A nanobody against a bacterial ankyrin repeat protein

A surface that mixes greasy side chains with histidines and charged groups poses a double problem: a binder must cover the nonpolar parts closely without burying polar atoms that have no partner. The target here, a bacterial ankyrin repeat domain-containing protein, presents such a surface across its helices and loops. The binder is a nanobody, with residues numbered sequentially along each chain rather than by an antibody scheme. Every structure and binding effect described is a computer prediction, not a measurement.

The target sequence is: MQNRELPPPIDPAVVREYVLNAHGDLARVEQLIAQEPRLVNAVWDWGGGDWESGLGAAAHTGRKEIARFLLAHGARIDLFAAAMLDQLEIVRATLEAFPSALHVPGPHGIPLLAHAKIGGADSVVAHLEALLSREEQ

The starting nanobody is: QVQLVESGGGLVQAGGSLRLSCAASGSLFGLYNAGWYRQAPGKQRELVAAIGPNLDTKYADSVKGRFTISRDNAKNTVYLQMNSLKPGDTAVYYCNLKGFIYFPLDDYWGQGTQVTVSS

Predicted complex (target, then binder):
Amino acid sequence: MQNRELPPPIDPAVVREYVLNAHGDLARVEQLIAQEPRLVNAVWDWGGGDWESGLGAAAHTGRKEIARFLLAHGARIDLFAAAMLDQLEIVRATLEAFPSALHVPGPHGIPLLAHAKIGGADSVVAHLEALLSREEQ
Amino acid sequence: QVQLVESGGGLVQAGGSLRLSCAASGSLFGLYNAGWYRQAPGKQRELVAAIGPNLDTKYADSVKGRFTISRDNAKNTVYLQMNSLKPGDTAVYYCNLKGFIYFPLDDYWGQGTQVTVSS
């Protein structure tokens, strides 16, 4: 009989600490990931459905070194991190396939354009501003 | 515990410019609403400008078009560019961090920096 034993869930306090520190503390994030590599895609609910991954935290704060570290350790890229990192091809393709994503906010209600701006992502900012201007017309 | 250090105040002639800086300790700066308040002698402290994690800004009517708030999360710093200064802008300017609405973080205040605008 093949029986696959699953480890217990990661302590929620550790998940919260990881996501919190992904907003700005690369050294602590590195330490936590080294101790528990499975944190890399962990997501925390701040309440009211405000779910945030470590990559999401790095994205809206513009922490490129944290975002790249997490991606190198298996974080799943998303639209908001792609926008912050100026990944225009990802952003364009996503919005072509799913145009309503232009208006779906990221963690804490932070809009897609704000992610691009905080990252200095000039290509994505220009693209998003063009799309938003067409909707105003 | 977050510590806030303001700089950039001083004496300036009317029509001049100053740039205030506020450096925050700690790694969570990007989560705060950051702002500048001012207090002239005998007056209550009043909001001058604020900027959120989402980069939305808010300004007092008396400074709109003359002052610009900005932030640099990589440097844990908020700035207030003050142009076309008037004697009525004379006050102690305080840096402030307030928790964003989804994070019950403590509020923090700097010790203040004096801005004096001579006529």

In the binder's first recognition loop, CDR1, Ser27 lies against the target's Gly24 and Asp25, Leu28 against Leu20, and Leu31 against His23. In CDR2, Asn54 and Leu55 meet the target's Ile110 and Ile118. In CDR3, Phe100 and Phe103 rest on the target's His108, with Phe103 also reaching Trp46. The framework contributes hydrogen bonds, from Asn73 to the backbone of the target's Thr61, and from the Asn73 backbone and Asn76 to its Arg63. Each mutant is made from, and compared with, the working design, the best so far. All changes are in the binder.

Changing Gly30 to Lys in CDR1 is predicted to impair binding. The glycine only grazes the target's Thr61, and the mutant has no reliably modelled binding position. A long side chain may simply lack room here, and its positive charge would lie near the target's Arg63.

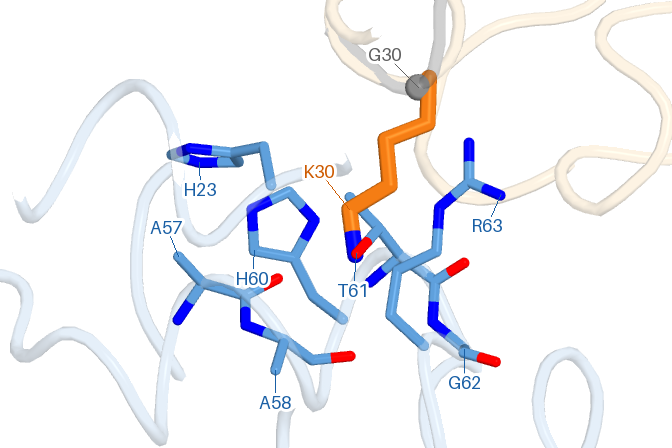
Gly30 to Lys, overlaid on the earlier pose near His23, Thr61 and Arg63, with the old side chain gray, the new one orange and target residues blue. Throughout, dashed lines are the polar contacts of just the one model drawn; some don't hold up in repeat predictions, and the text doesn't count them.

With Ser27 changed to Tyr, the modelled interaction gets weaker. Serine fits against the target's loop at Gly24 and Asp25, whereas the tyrosine mutant cannot be placed with confidence. The ring may be too bulky for so close an approach.

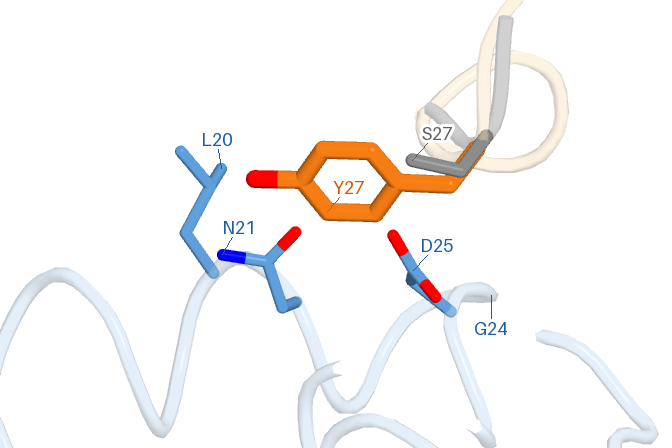
Ser27 to Tyr, overlaid on the earlier pose beside the target's Gly24 and Asp25.

Pairing Ser27 to Asp with Leu55 to Ile is computed to be unfavorable, and the arrangement of the complex becomes uncertain. Aspartate could repel the target's Asp25, while isoleucine, which branches nearer the backbone than leucine, could fit less well against Ile118. Neither change can be blamed individually.

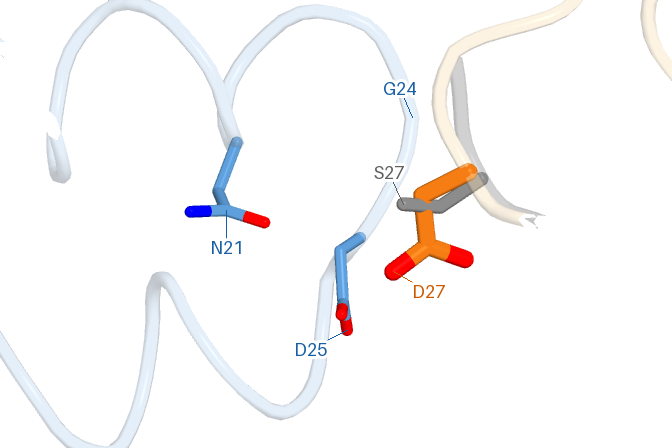
Ser27 to Asp, overlaid on the earlier pose near the target's Asn21, Gly24 and Asp25.

When Lys98 and Phe103 both become Gly in CDR3, predicted affinity decreases. Lys98 has no persistent contact with the target, but Phe103 covers Trp46 and His108. The mutant finds no dependable pose, perhaps because that aromatic cover is gone, perhaps because the glycines loosen the loop.

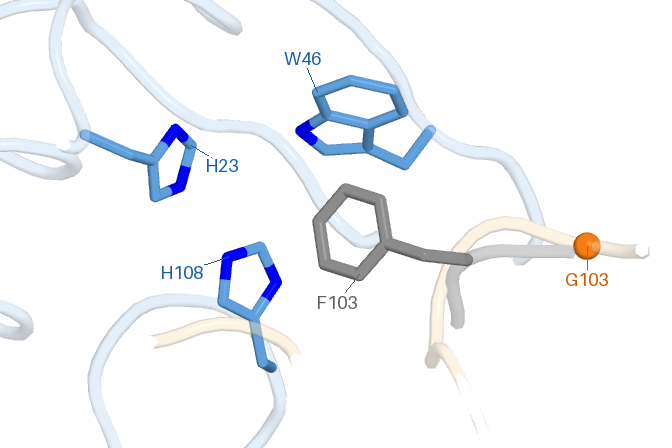
Phe103 to Gly, with the target's His23, Trp46 and His108.

Changing Pro104 to Val is predicted to improve binding. Neither residue touches the target consistently, so contacts do not explain the gain. Releasing proline's constraint on the backbone may let CDR3 settle differently. Val104 enters the working design.

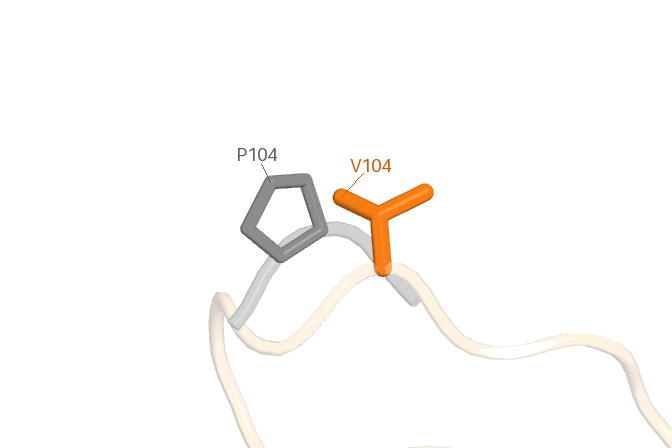
Pro104 to Val, with no target residue near enough to be drawn.

Phe29 to Leu together with Leu31 to Phe makes the modelled interaction much weaker. Phe29 only brushes the target's Arg63, while Leu31 sits against His23, and after the exchange no pose is trustworthy. A ring at 31 might crowd the histidine, or the smaller residue at 29 might support CDR1 less well.

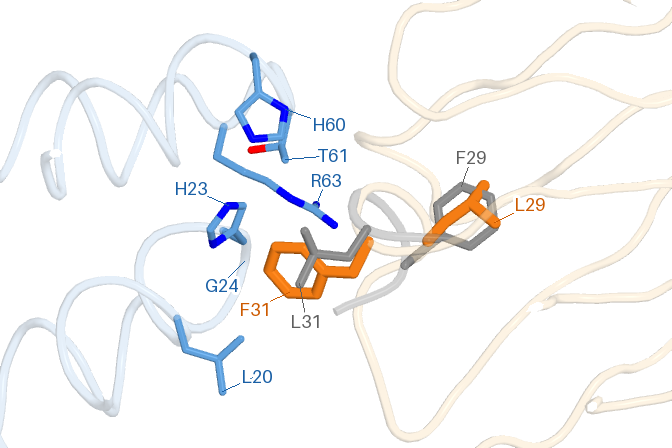
Leu31 to Phe and Phe29 to Leu, overlaid on the earlier pose near the target's Leu20, His23 and Arg63.

The combination of Gly30 to Phe and Phe103 to Thr is predicted to be very harmful, leaving the binding position unresolved. It puts a ring where glycine skims the target's Thr61 and Arg63, and removes the ring that covers Trp46 and His108. Either could account for the loss.

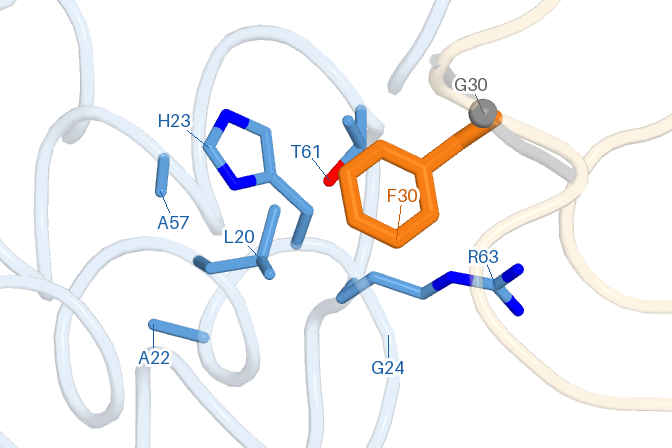
Gly30 to Phe, overlaid on the earlier pose among the target's His23, Thr61 and Arg63.

With Phe103 to Gly alone, predicted affinity decreases sharply. Nothing remains of the side chain that lay on the target's Trp46 and His108, and the complex is no longer modelled reliably. In this version of CDR3, the phenylalanine appears to be an anchor.

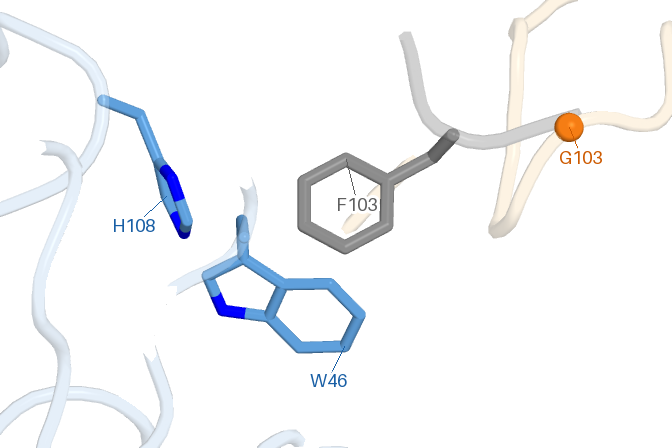
Phe103 to Gly, overlaid on the earlier pose beside the target's Trp46 and His108.

Tyr102 to Pro is computed to be favorable. The tyrosine lies against the target's Trp46 and Asp50, whereas proline makes no lasting contact. Its neighbors shift, however: the binder's Ile101 now meets His108, and Phe103 leaves it. Farther away, Ser27 gains contact with the target's Gly24. Proline probably reshapes the loop in a way that outweighs the lost ring. The working design now carries Pro102 and Val104.

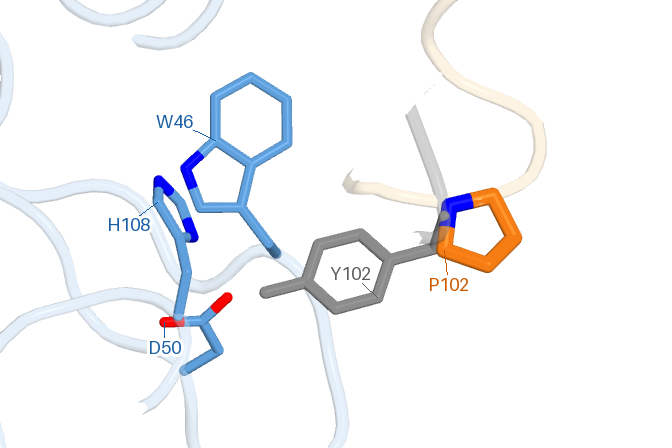
Tyr102 to Pro, with the target's Trp46, Asp50 and His108.

Changing Ser27 to Val and Leu55 to Gly is predicted to impair binding severely, and no convincing pose emerges. Valine sets a branched, nonpolar group beside the target's Gly24 and Asp25, while glycine removes the side chain that lay along Lys117 and Ile118. Their separate costs are unknown.

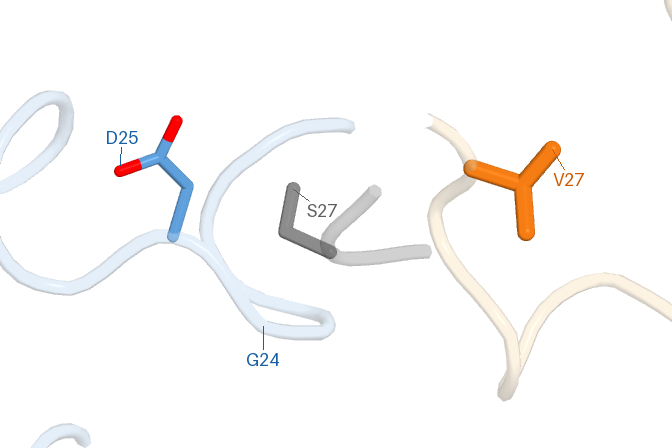
Ser27 to Val, overlaid on the earlier pose next to the target's Gly24 and Asp25.

The modelled interaction gets far weaker when Leu31 becomes Ile. Leucine nestles against the target's His23, yet its isomer yields no secure placement. Since size and greasiness are nearly unchanged, the position of the branch seems to matter.

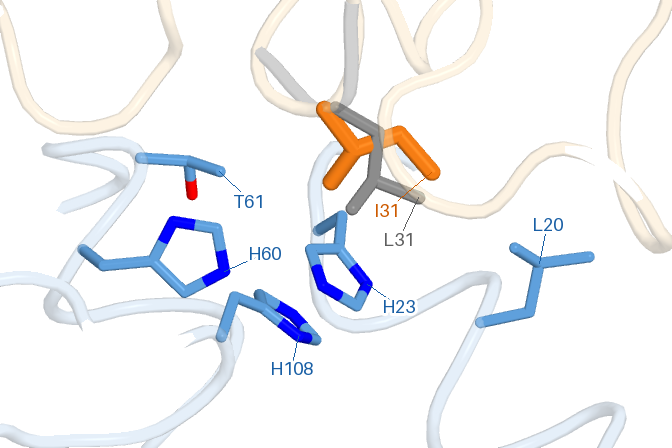
Leu31 to Ile, with the target's Leu20, His23 and His60.

Leu28 to Trp is computed to be strongly unfavorable. The snug meeting of this leucine with the target's Leu20 gives way to an uncertain complex. Tryptophan offers more nonpolar surface, but its broad, rigid ring probably cannot be accommodated.

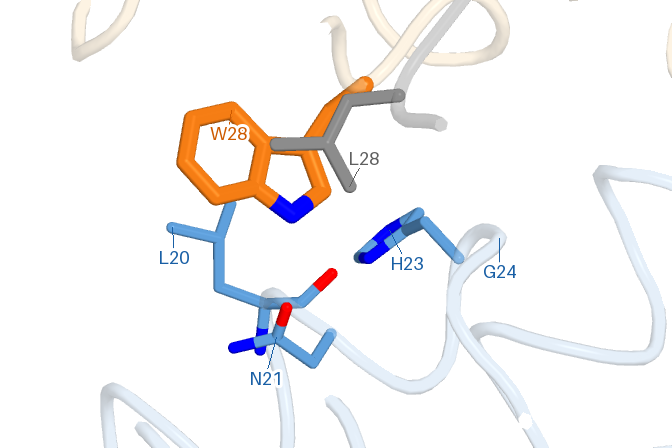
Leu28 to Trp, with the target's Leu20, Asn21 and His23.

For Leu31 to Lys, predicted affinity decreases steeply. The mutant cannot be positioned confidently, so no replacement for leucine's contact with the target's His23 can be identified. Lysine lacks the branched tip and carries a charge that would be costly to bury.

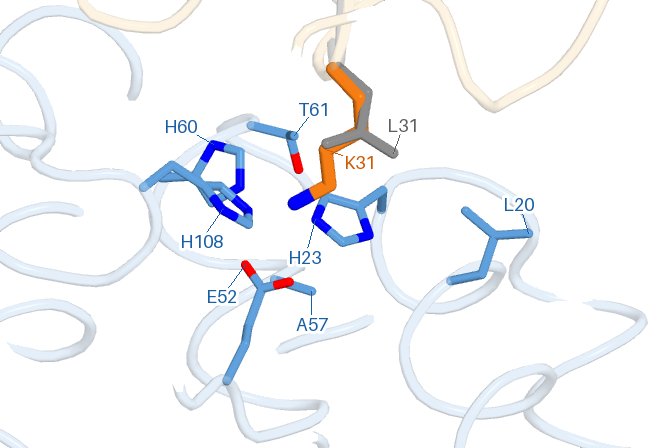
Leu31 to Lys, overlaid on the earlier pose near the target's His23, Glu52 and His60.

Ile101 to Leu combined with Phe103 to Gly is predicted to be helpful. Leucine keeps isoleucine's contacts with the target's Trp46 and His108, and position 103 has no steady contact before or after. The earlier cost of Phe103 to Gly came while that ring still covered these residues. With Pro102 in place, position 101 seems to have taken over the job, making the ring dispensable. The gain cannot be assigned to either change alone, and both join the working design.

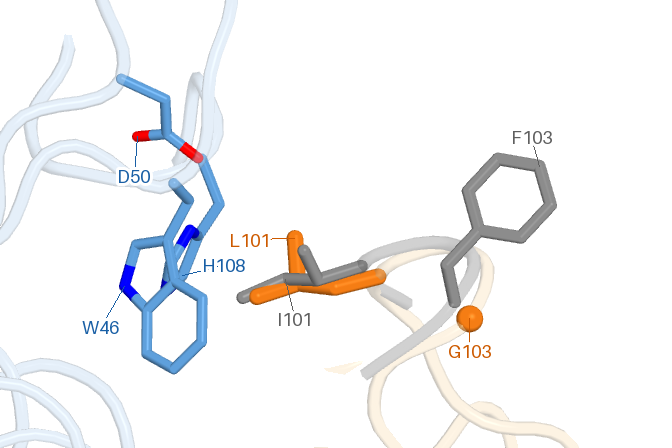
Ile101 to Leu and Phe103 to Gly, with the target's Trp46, Asp50 and His108.

Changing Pro53 to Ile in CDR2 leaves predicted affinity essentially unchanged. Proline lightly touches the target's His60, Ile110 and Ile118, while isoleucine rests properly on His108 and Ile110. Meanwhile, the binder's Phe100 loses Ile110, Leu101 loses His108, and Ser27 loses Gly24. The new contacts appear merely to displace old ones, and Pro53 stays.

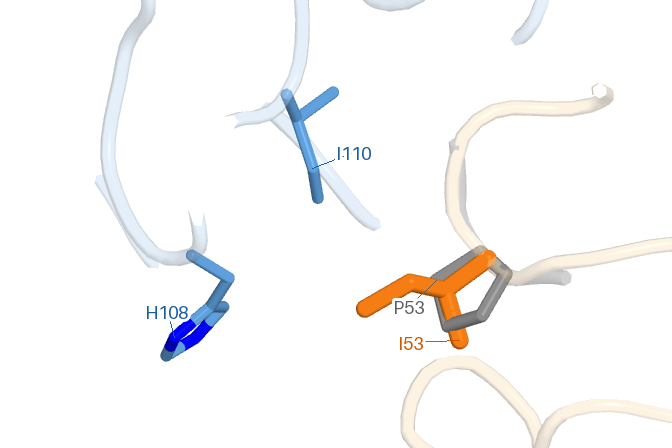
Pro53 to Ile, with the target's His108 and Ile110.

Gly30 to Ser is predicted to be highly harmful. Glycine passes close to the target's His60, Thr61 and Arg63, and even this small addition leaves the pose in doubt. Taken with the lysine mutant, this suggests either no room for a side chain or a backbone shape that only glycine adopts easily.

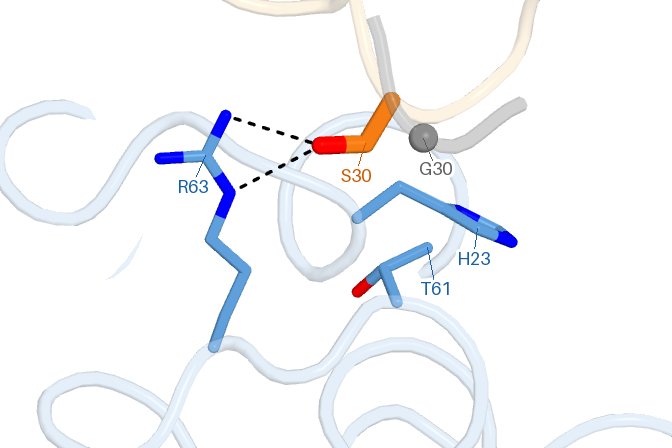
Gly30 to Ser, with the target's His23, Thr61 and Arg63.

With Phe100 changed to Thr, the modelled interaction gets weaker. The ring spans the target's His108 and Ile110, while threonine keeps no regular contact, and the neighboring Leu101 also loses His108. The binder's Val104 picks up the target's Leu20, evidently without compensating. Threonine is probably too short and polar for this patch.

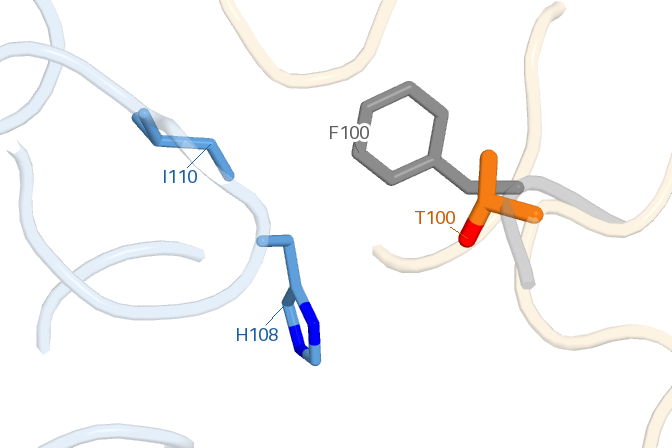
Phe100 to Thr, with the target's His108 and Ile110.

Leu31 to Gln is predicted to impair binding greatly. Glutamine still lies against the target's His23 and even adds a hydrogen bond to it. That bond may not repay the cost of stripping water from the amide, and, like isoleucine and lysine, glutamine lacks leucine's particular shape.

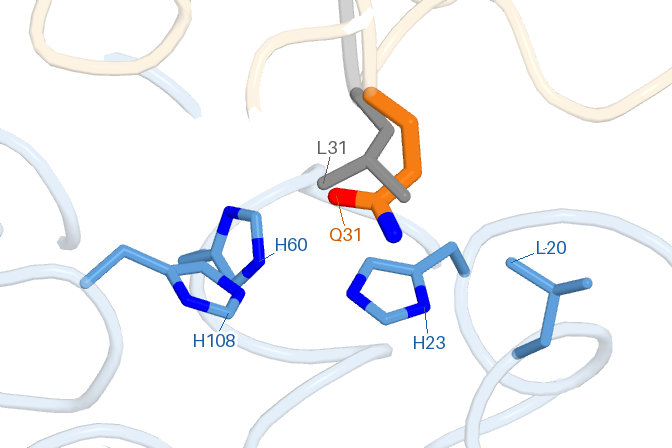
Leu31 to Gln, with the target's Leu20, His23 and His60.

The best design overall carries Ile101 to Leu, Tyr102 to Pro, Phe103 to Gly and Pro104 to Val, all in CDR3. Its predicted binding is far stronger than that of the start, and its interface is modelled with confidence.

Its sequence is: QVQLVESGGGLVQAGGSLRLSCAASGSLFGLYNAGWYRQAPGKQRELVAAIGPNLDTKYADSVKGRFTISRDNAKNTVYLQMNSLKPGDTAVYYCNLKGFLPGVLDDYWGQGTQVTVSS

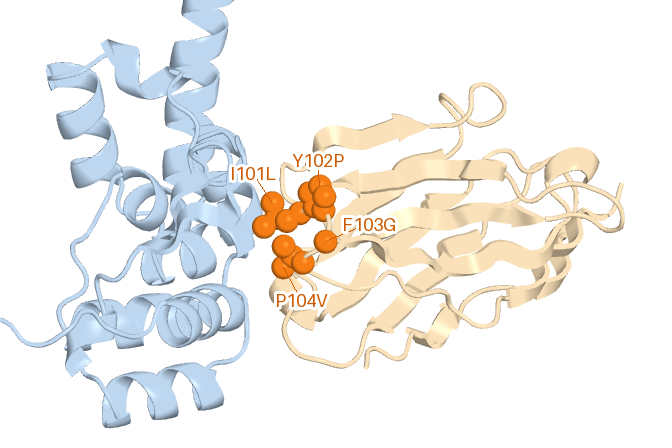
The whole final complex, with the target pale blue, the binder pale orange and side chains that differ from the start as orange spheres.

Against this target, the predictions favor a closely fitted CDR1: a small Ser27 beside the target's Gly24 and Asp25, Leu28 on Leu20 and His23, glycine at 30, and leucine specifically at 31 on His23. They disfavor large rings at 27 and 28, added side chains at 30, and charged, polar or differently branched replacements at 31. The binder's Asn54 and Leu55 continue to cover the target's Ile110, Lys117 and Ile118, and Asn73 and Asn76 keep their hydrogen bonds around Thr61 and Arg63, although none of these is tested alone.

In CDR3, the predictions favor nonpolar cover for the target's Trp46, His108 and Ile110. This comes from a large side chain such as Phe100, together with Leu101 and Val104, the latter resting on Trp46 in the final model. Pro102 and Gly103 probably serve the loop's shape. What the models discourage is removing an aromatic anchor before another residue covers its patch, or counting on an added contact that costs an existing fit.